Student: A leucine sits in a loop just past a strand at this site. The target is an ATP synthase F1 complex delta/epsilon subunit N-terminal domain-containing protein from the Patescibacteria group, and the binder is a nanobody.

The target sequence: MNSFHLVIASVGETRFDGPAVSATLPTTGGEITILAHHEPLVATLKKGTITVREHTAPSDGGPASAGKEFSIENGVLEISGNRAVVLL

The starting nanobody: QVQLVESGGGMVQPGGSLRLSCAASGFTFSDYFMSWVRRAPGKGPEWVSTIDNDNGDKSYADSVKGRFTISRDNAKNTLYLQMNSLKPEDTALYYCTALEVIGGIVRRDDPAYWGQGTQVTVSS

Here is the predicted structure of the unmutated complex.
Amino acid sequence: MNSFHLVIASVGETRFDGPAVSATLPTTGGEITILAHHEPLVATLKKGTITVREHTAPSDGGPASAGKEFSIENGVLEISGNRAVVLL
Amino acid sequence: QVQLVESGGGMVQPGGSLRLSCAASGFTFSDYFMSWVRRAPGKGPEWVSTIDNDNGDKSYADSVKGRFTISRDNAKNTLYLQMNSLKPEDTALYYCTALEVIGGIVRRDDPAYWGQGTQVTVSS
Repeated sequence: MNSFHLVIASVGETRFDGPAVSATLPTTGGEITILAHHEPLVATLKKGTITVREHTAPSDGGPASAGKEFSIENGVLEISGNRAVVLL
Repeated sequence: QVQLVESGGGMVQPGGSLRLSCAASGFTFSDYFMSWVRRAPGKGPEWVSTIDNDNGDKSYADSVKGRFTISRDNAKNTLYLQMNSLKPEDTALYYCTALEVIGGIVRRDDPAYWGQGTQVTVSS
């Protein structure tokens, strides 16, 4: 399975730390979805929801479960080396 | 050479259902995320739904959650949108769009390809 390591943290608190197959984030430049082996990127996040999917959806075409959702006010995304860090 | 051709639009009463199709050609369909985007009269484009490239992960605008279902058939190069419980505010020109995966990143608001759209009109 193609996955990357994702950390979502604020001062003194880790909100998520583990493997992900995708993450969808609201950036000031528009909504993006990041996948494994992504190119390096630094982006400023705006108010919205980060959605993290730890597993691919069922292959039978049934409705996918909602991913883990994290409401945010702002933050910074930094990705490189098959690792993504979100600092809130 | 790239074509996205939508069909299945029409006129329907509130509470009704429609199923939109989008036939794709000229690119490797299974490499692209696909989206539906709609444009209501006098308004800018509004994102409706996105499906990843393997008929897996799906996302929806809040205004359509629970009523619309996106799907795709990669063997037939076809994208679908099942629209149930239609409301007058769903009246719009519905576009099929294709999203490139560039460097492991998909940018929802910058589609590589657009269809010409199919009209959906919901009125009594």

How do they meet?

Tutor: All structures and binding effects here come from computation, not measurement. Numbering runs sequentially along each chain, not by an antibody scheme. Your leucine is target Leu35, and Phe33 of the binder's CDR1 rests against it. In CDR3, Gly103, Gly104, Val106 and Arg108 make backbone-to-backbone hydrogen bonds with target Glu39, Leu35, Thr33 and Glu31, respectively. Arg108 also forms a salt bridge with Glu31, while binder Ile105 lies against target Ile32 and Leu41. In CDR2, Asp57 touches target Arg53 and hydrogen-bonds to the target backbone at Ala57, as binder Lys58 does at Gly61.

Student: Is the V101I variant going to bind the target worse than the start?

Tutor: No, it is predicted to bind better. Val101 in CDR3 only grazes target Leu35, whereas isoleucine, one carbon larger, settles against it, probably burying more hydrophobic surface. Binder Phe33 also gains contact with target Thr33, though binder Asp57 loses its hydrogen bond to Ala57. This variant becomes the running best.

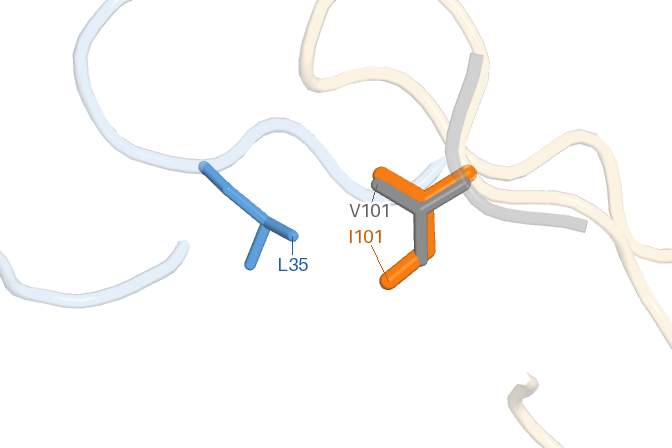
V101I beside target Leu35, with the old side chain gray, the new one orange and the target blue. The close-ups each come from a single predicted structure, whose polar contacts are dashed; only those that persist from model to model count as bonds in the text.

Student: Does adding D57F give the target a stronger partner?

Tutor: Yes, a stronger one in the prediction. In the running best, binder Asp57 forms a salt bridge with target Arg53. Phenylalanine gives that up but lies against Arg53 and the target loop residues His55, Thr56 and Ala57. The broader contact seems to outweigh both the charge pair and a lost contact between binder Ile105 and target Ile79. The running best now carries V101I/D57F.

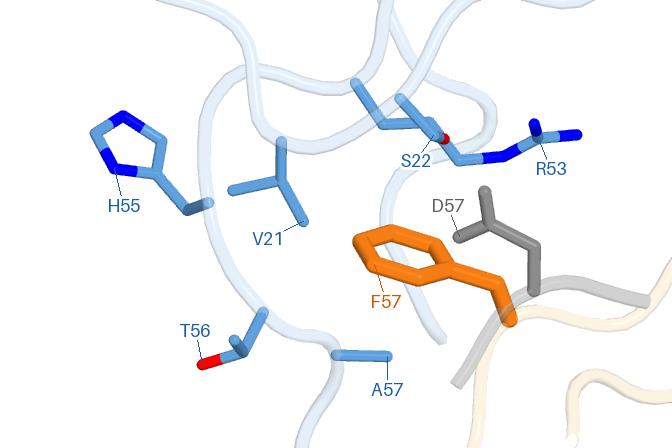
D57F with target Arg53, His55, Thr56 and Ala57.

Student: Compared with the running best, does G104T improve binding?

Tutor: No, predicted binding declines sharply. Binder Gly104 bonds to the backbone of target Leu35, and with threonine the nanobody has no reliable placement. Glycine has no side chain and unusual backbone freedom, either of which may matter here. The running best stands.

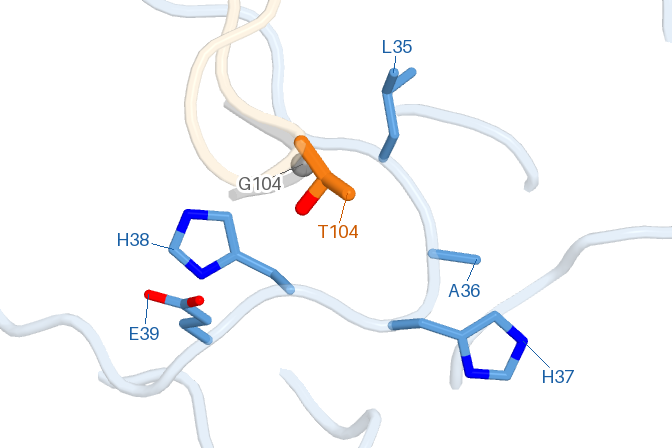
G104T with target residues Leu35 through Glu39.

Student: Would I101L leave the nanobody binding any differently?

Tutor: Yes, it is expected to bind more weakly. Leucine only brushes target Leu35, where binder Ile101 makes firm contact. The two are the same size, so the position of the branch probably decides the fit. Isoleucine stays.

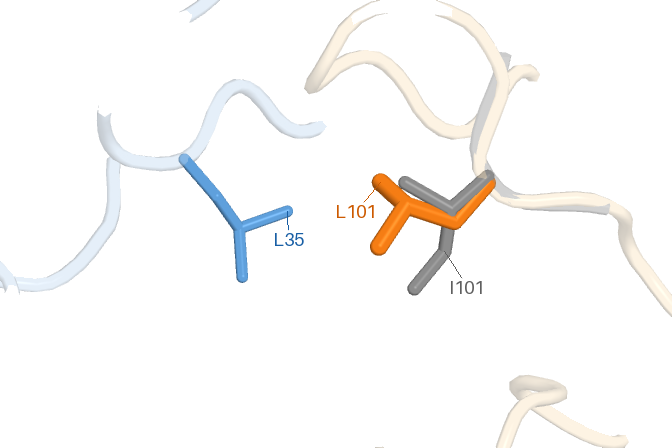
I101L next to target Leu35.

Student: Is F33I likely to hurt the interaction?

Tutor: Yes, the predicted harm is large. Binder Phe33 covers target Thr33 and Leu35, while isoleucine holds no consistent contact. The smaller, branched side chain apparently lacks the ring's reach and flat face, so Phe33 is kept.

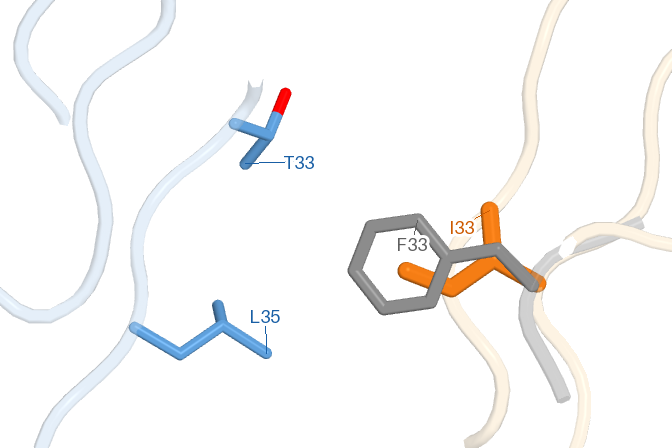
F33I with target Thr33 and Leu35.

Student: Is the G104V variant going to bind worse?

Tutor: Yes, far worse by prediction, and it is dropped. Glycine's backbone bond to target Leu35 gives way to a complex too uncertain to interpret. Valine resembles threonine in shape but has no hydroxyl, which suggests that polarity is not the trouble.

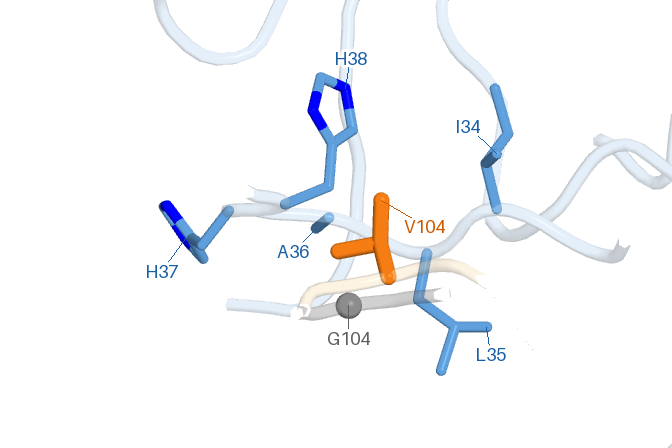
G104V laid onto the earlier design's pose, with target residues Ile34 through His38.

Student: Does G104I make a stronger partner than the running best?

Tutor: No, a much weaker one is expected. No dependable arrangement emerges in place of glycine's pairing with target Leu35, so there are no new contacts to read. Crowding or backbone strain is plausible, and glycine remains.

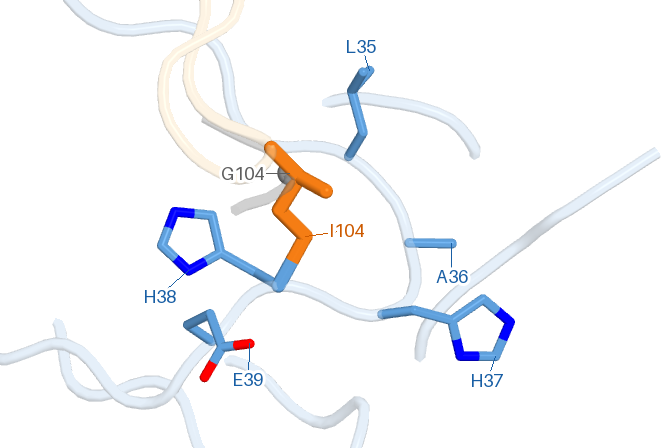
G104I alongside target residues Leu35 through Glu39.

Student: Does the R107Q version have improved binding?

Tutor: No, computed binding declines. Binder Arg107 lightly touches target Glu31, Ile32 and Leu41, and glutamine skims just Glu31 and Ile32. Such faint contacts explain little, although losing a positive charge near Glu31 could contribute. Arg107 stays.

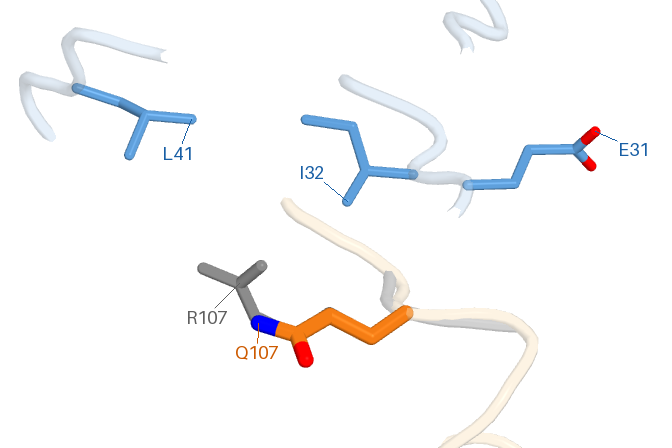
R107Q with target Glu31, Ile32 and Leu41.

Student: Would R108E change how well the nanobody binds?

Tutor: Yes, it is modelled as binding far more weakly. The backbone bond to target Glu31 survives, but the salt bridge is replaced by two neighbouring negative charges. The binder shifts: Glu108 touches target Ile32 and hydrogen-bonds to Thr33, binder Trp47 meets Glu31, and binder Phe57 and Ser59 meet target Thr24. Meanwhile binder Phe33 loses Thr33 and Ile105 loses Ile32. The new contacts apparently cannot repay the losses and the likely repulsion, so the mutation is left behind.

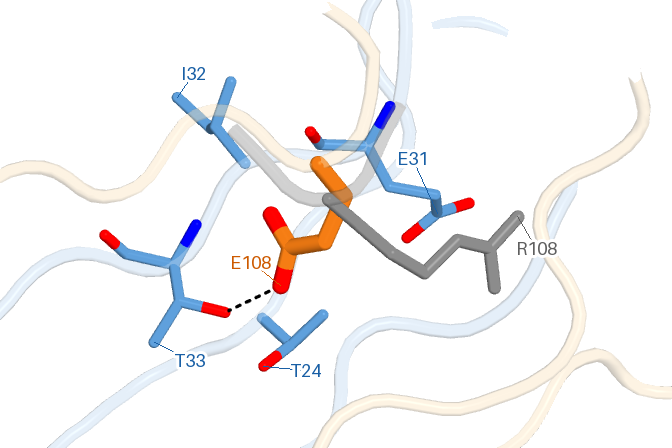
R108E with target Thr24, Glu31, Ile32 and Thr33.

Student: Is V106Q likely to harm the interaction?

Tutor: Yes, severely, according to the prediction. Binder Val106 pairs its backbone with target Thr33, and the glutamine variant finds no trustworthy binding position. Valine branches at its beta carbon, which favors an extended strand, and flexible glutamine may support that shape less well. Valine is retained.

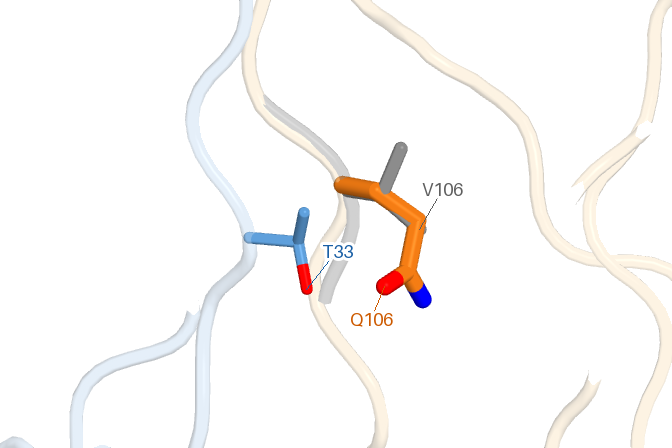
V106Q beside target Thr33.

Student: Is the K58Q variant going to bind worse?

Tutor: No, about equally, as computed. In the running best, Lys58 in CDR2 hardly reaches target Gly61, and glutamine makes no lasting contact. There seems to be little to lose, and this step leaves the running best unchanged.

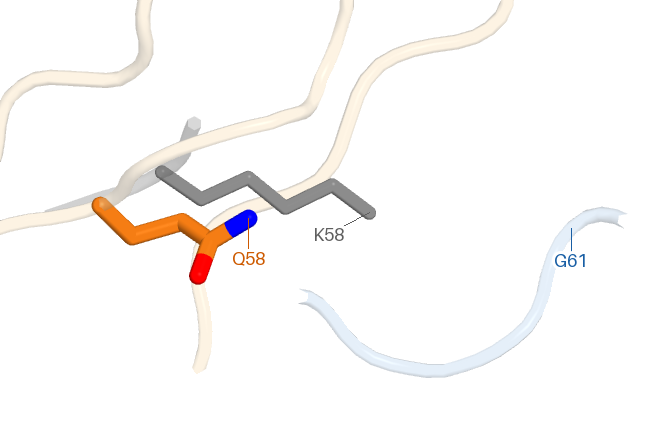
K58Q with target Gly61.

Student: Does R108K give the target a stronger partner?

Tutor: No, a weaker one is predicted. Lysine keeps the backbone bond, the packing and the salt bridge with target Glu31, so the contacts do not explain the drop. Arginine's broad, flat charged group may engage the carboxylate better, and it stays.

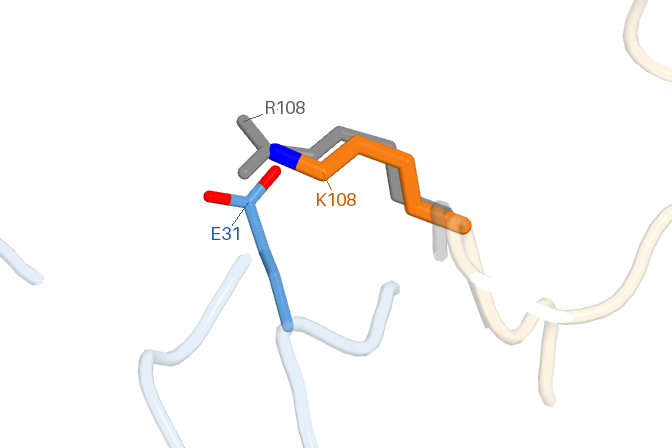
R108K next to target Glu31.

Student: Against the running best, does D109R improve binding?

Tutor: No, modelled binding falls steeply. Binder Asp109 just grazes target Gly30 and Glu31, and arginine grazes only Gly30. The nanobody moves, bringing its Phe57 against target Thr24 and Thr51 and its Arg107 against target Ile32. Another arginine after Arg107 and Arg108 might disturb the shape of CDR3. Asp109 is kept.

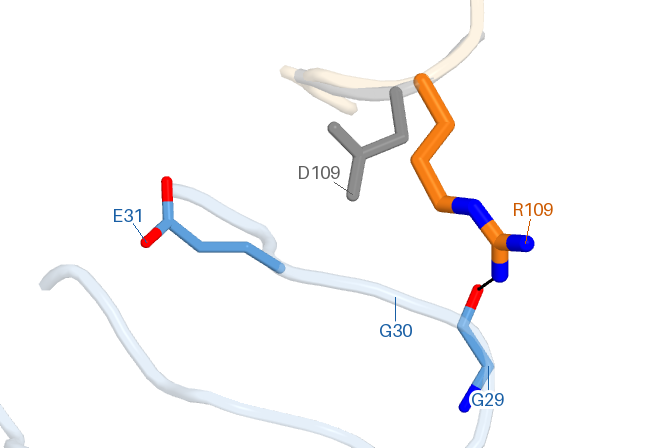
D109R with target Gly29, Gly30 and Glu31.

Student: Would R108H leave binding any different?

Tutor: Yes, weaker in the prediction. Histidine keeps the backbone bond and packing with target Glu31, adds contact with Ile32 and Thr33, and hydrogen-bonds to Thr33. It lacks the salt bridge, however, which those additions seem unable to replace. The running best keeps arginine.

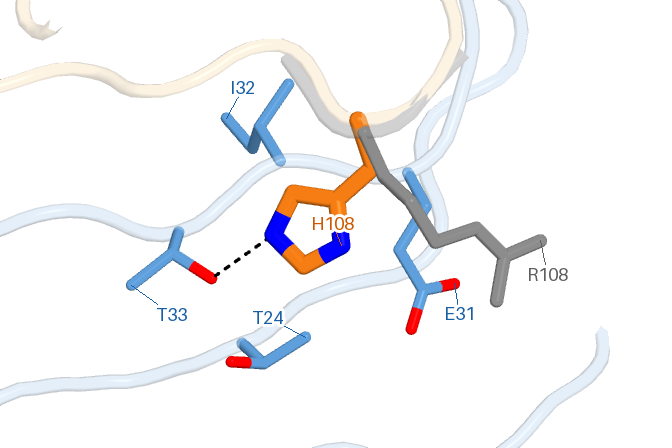
R108H with target Thr24, Glu31, Ile32 and Thr33.

Student: Is D109G likely to hurt the interaction?

Tutor: Yes, it is expected to. Glycine loses aspartate's light touch on target Gly30 and Glu31, although binder Asp52 gains a salt bridge with target Arg53 and binder Phe57 reaches target Thr51. These contacts do not account for the decline; perhaps glycine loosens CDR3. The mutation is set aside.

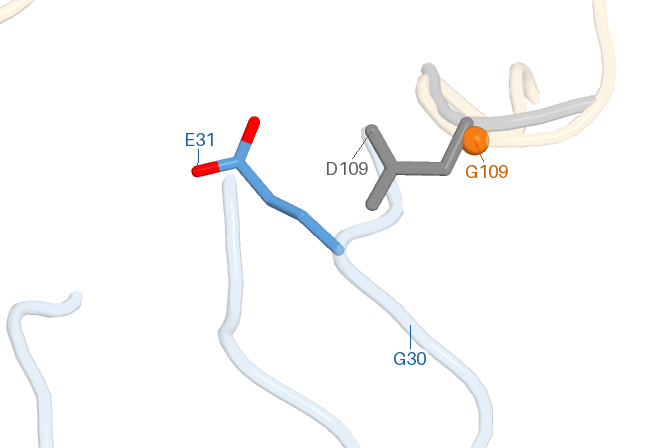
D109G near target Gly30 and Glu31.

Student: Is the V106A variant going to bind worse?

Tutor: Yes, it is computed to bind worse, so valine stays. The backbone bond with target Thr33 persists, leaving no lost contact to blame. Alanine's lower preference for strands is a possible cause.

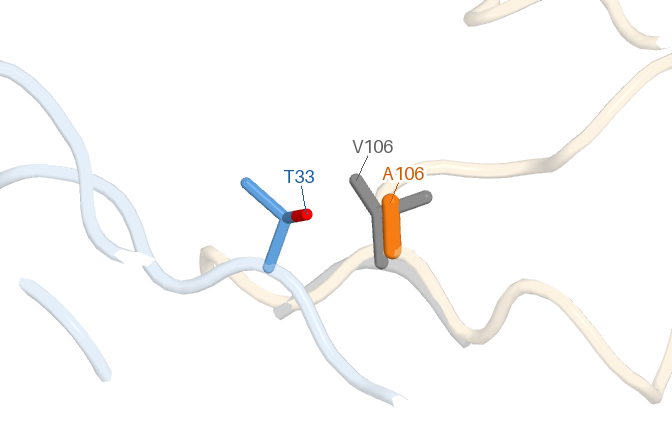
V106A with target Thr33.

Student: Does V106T make a stronger partner than the running best?

Tutor: No, a weaker one, as modelled. Threonine preserves the backbone bond with target Thr33, and binder Arg107 gains contact with target Ile32, so the contacts offer no reason. Since threonine is also beta-branched, valine's hydrophobic character probably counts as well as its shape. Val106 remains.

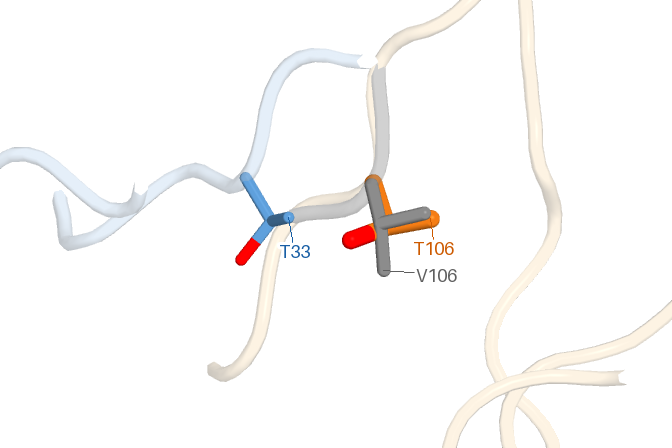
V106T next to target Thr33.

Student: Does the G104L version show improved binding?

Tutor: No, predicted binding declines greatly, and glycine is kept. Leucine retains the backbone bond to target Leu35 and even presses against Leu35, His37 and His38. Unlike the other replacements here, it is not beta-branched, so that feature cannot be the whole problem. Fitting a side chain beside this target loop may cost more than its contacts return.

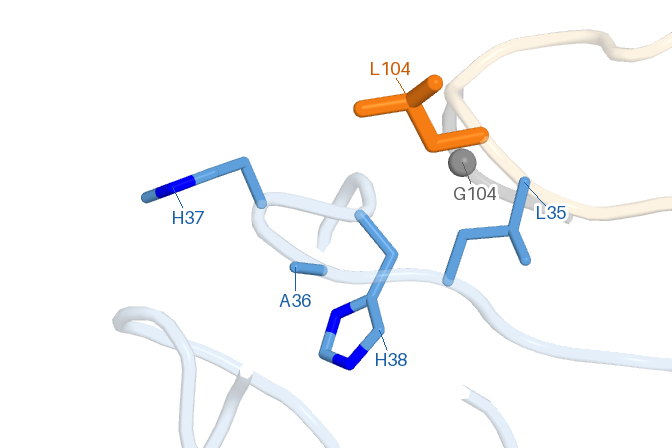
G104L with target Leu35, Ala36, His37 and His38.

Student: Would N55D leave the nanobody binding any differently?

Tutor: No, essentially no differently in the prediction. Asparagine and aspartate at this CDR2 position both merely brush target Ala57, so the added charge probably has little to act on. The running best is unchanged.

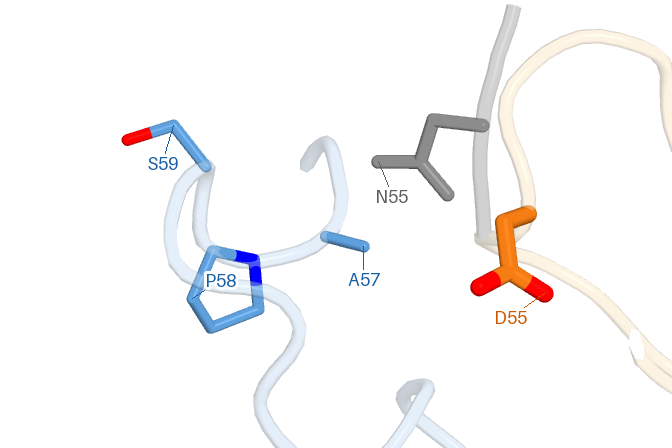
N55D with target Ala57, Pro58 and Ser59.

Student: Which design ranks best overall?

Tutor: The V101I/D57F variant, which is predicted to bind better than the start.

Its sequence: QVQLVESGGGMVQPGGSLRLSCAASGFTFSDYFMSWVRRAPGKGPEWVSTIDNDNGFKSYADSVKGRFTISRDNAKNTLYLQMNSLKPEDTALYYCTALEIIGGIVRRDDPAYWGQGTQVTVSS

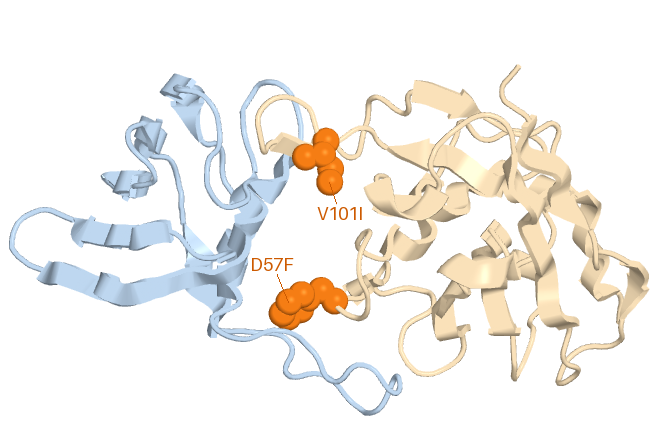
The whole final complex, with the target pale blue, the binder pale orange and the side chains changed by V101I/D57F as orange spheres.

Student: What does this target want from a binder?

Tutor: The predictions favor a CDR3 that pairs its backbone with the target's strand and adjoining loop, through binder Gly103, Gly104, Val106 and Arg108. They prefer glycine at 104, a hydrophobic, beta-branched valine at 106, and arginine at 108 facing target Glu31, where even lysine falls short.

Around that pairing, they favor well-fitted nonpolar side chains: a ring at binder position 33 over target Thr33 and Leu35, isoleucine at 101 against Leu35, and a ring at 57 against target Arg53 and the loop from His55 to Ala57. Binder Ile105 covers target Ile32 and Leu41, though neither it nor Gly103 is varied here. Binder Arg107 and Asp109 are worth keeping despite their faint contacts, while positions 55 and 58 tolerate the mutations tried.

The predictions argue most strongly against adding bulk at binder position 104, trading the ring at 33 for isoleucine, putting glutamine at 106, or reversing the charge at 108 or 109. They also warn against trusting extra contacts alone, since several variants gain them and still rank lower.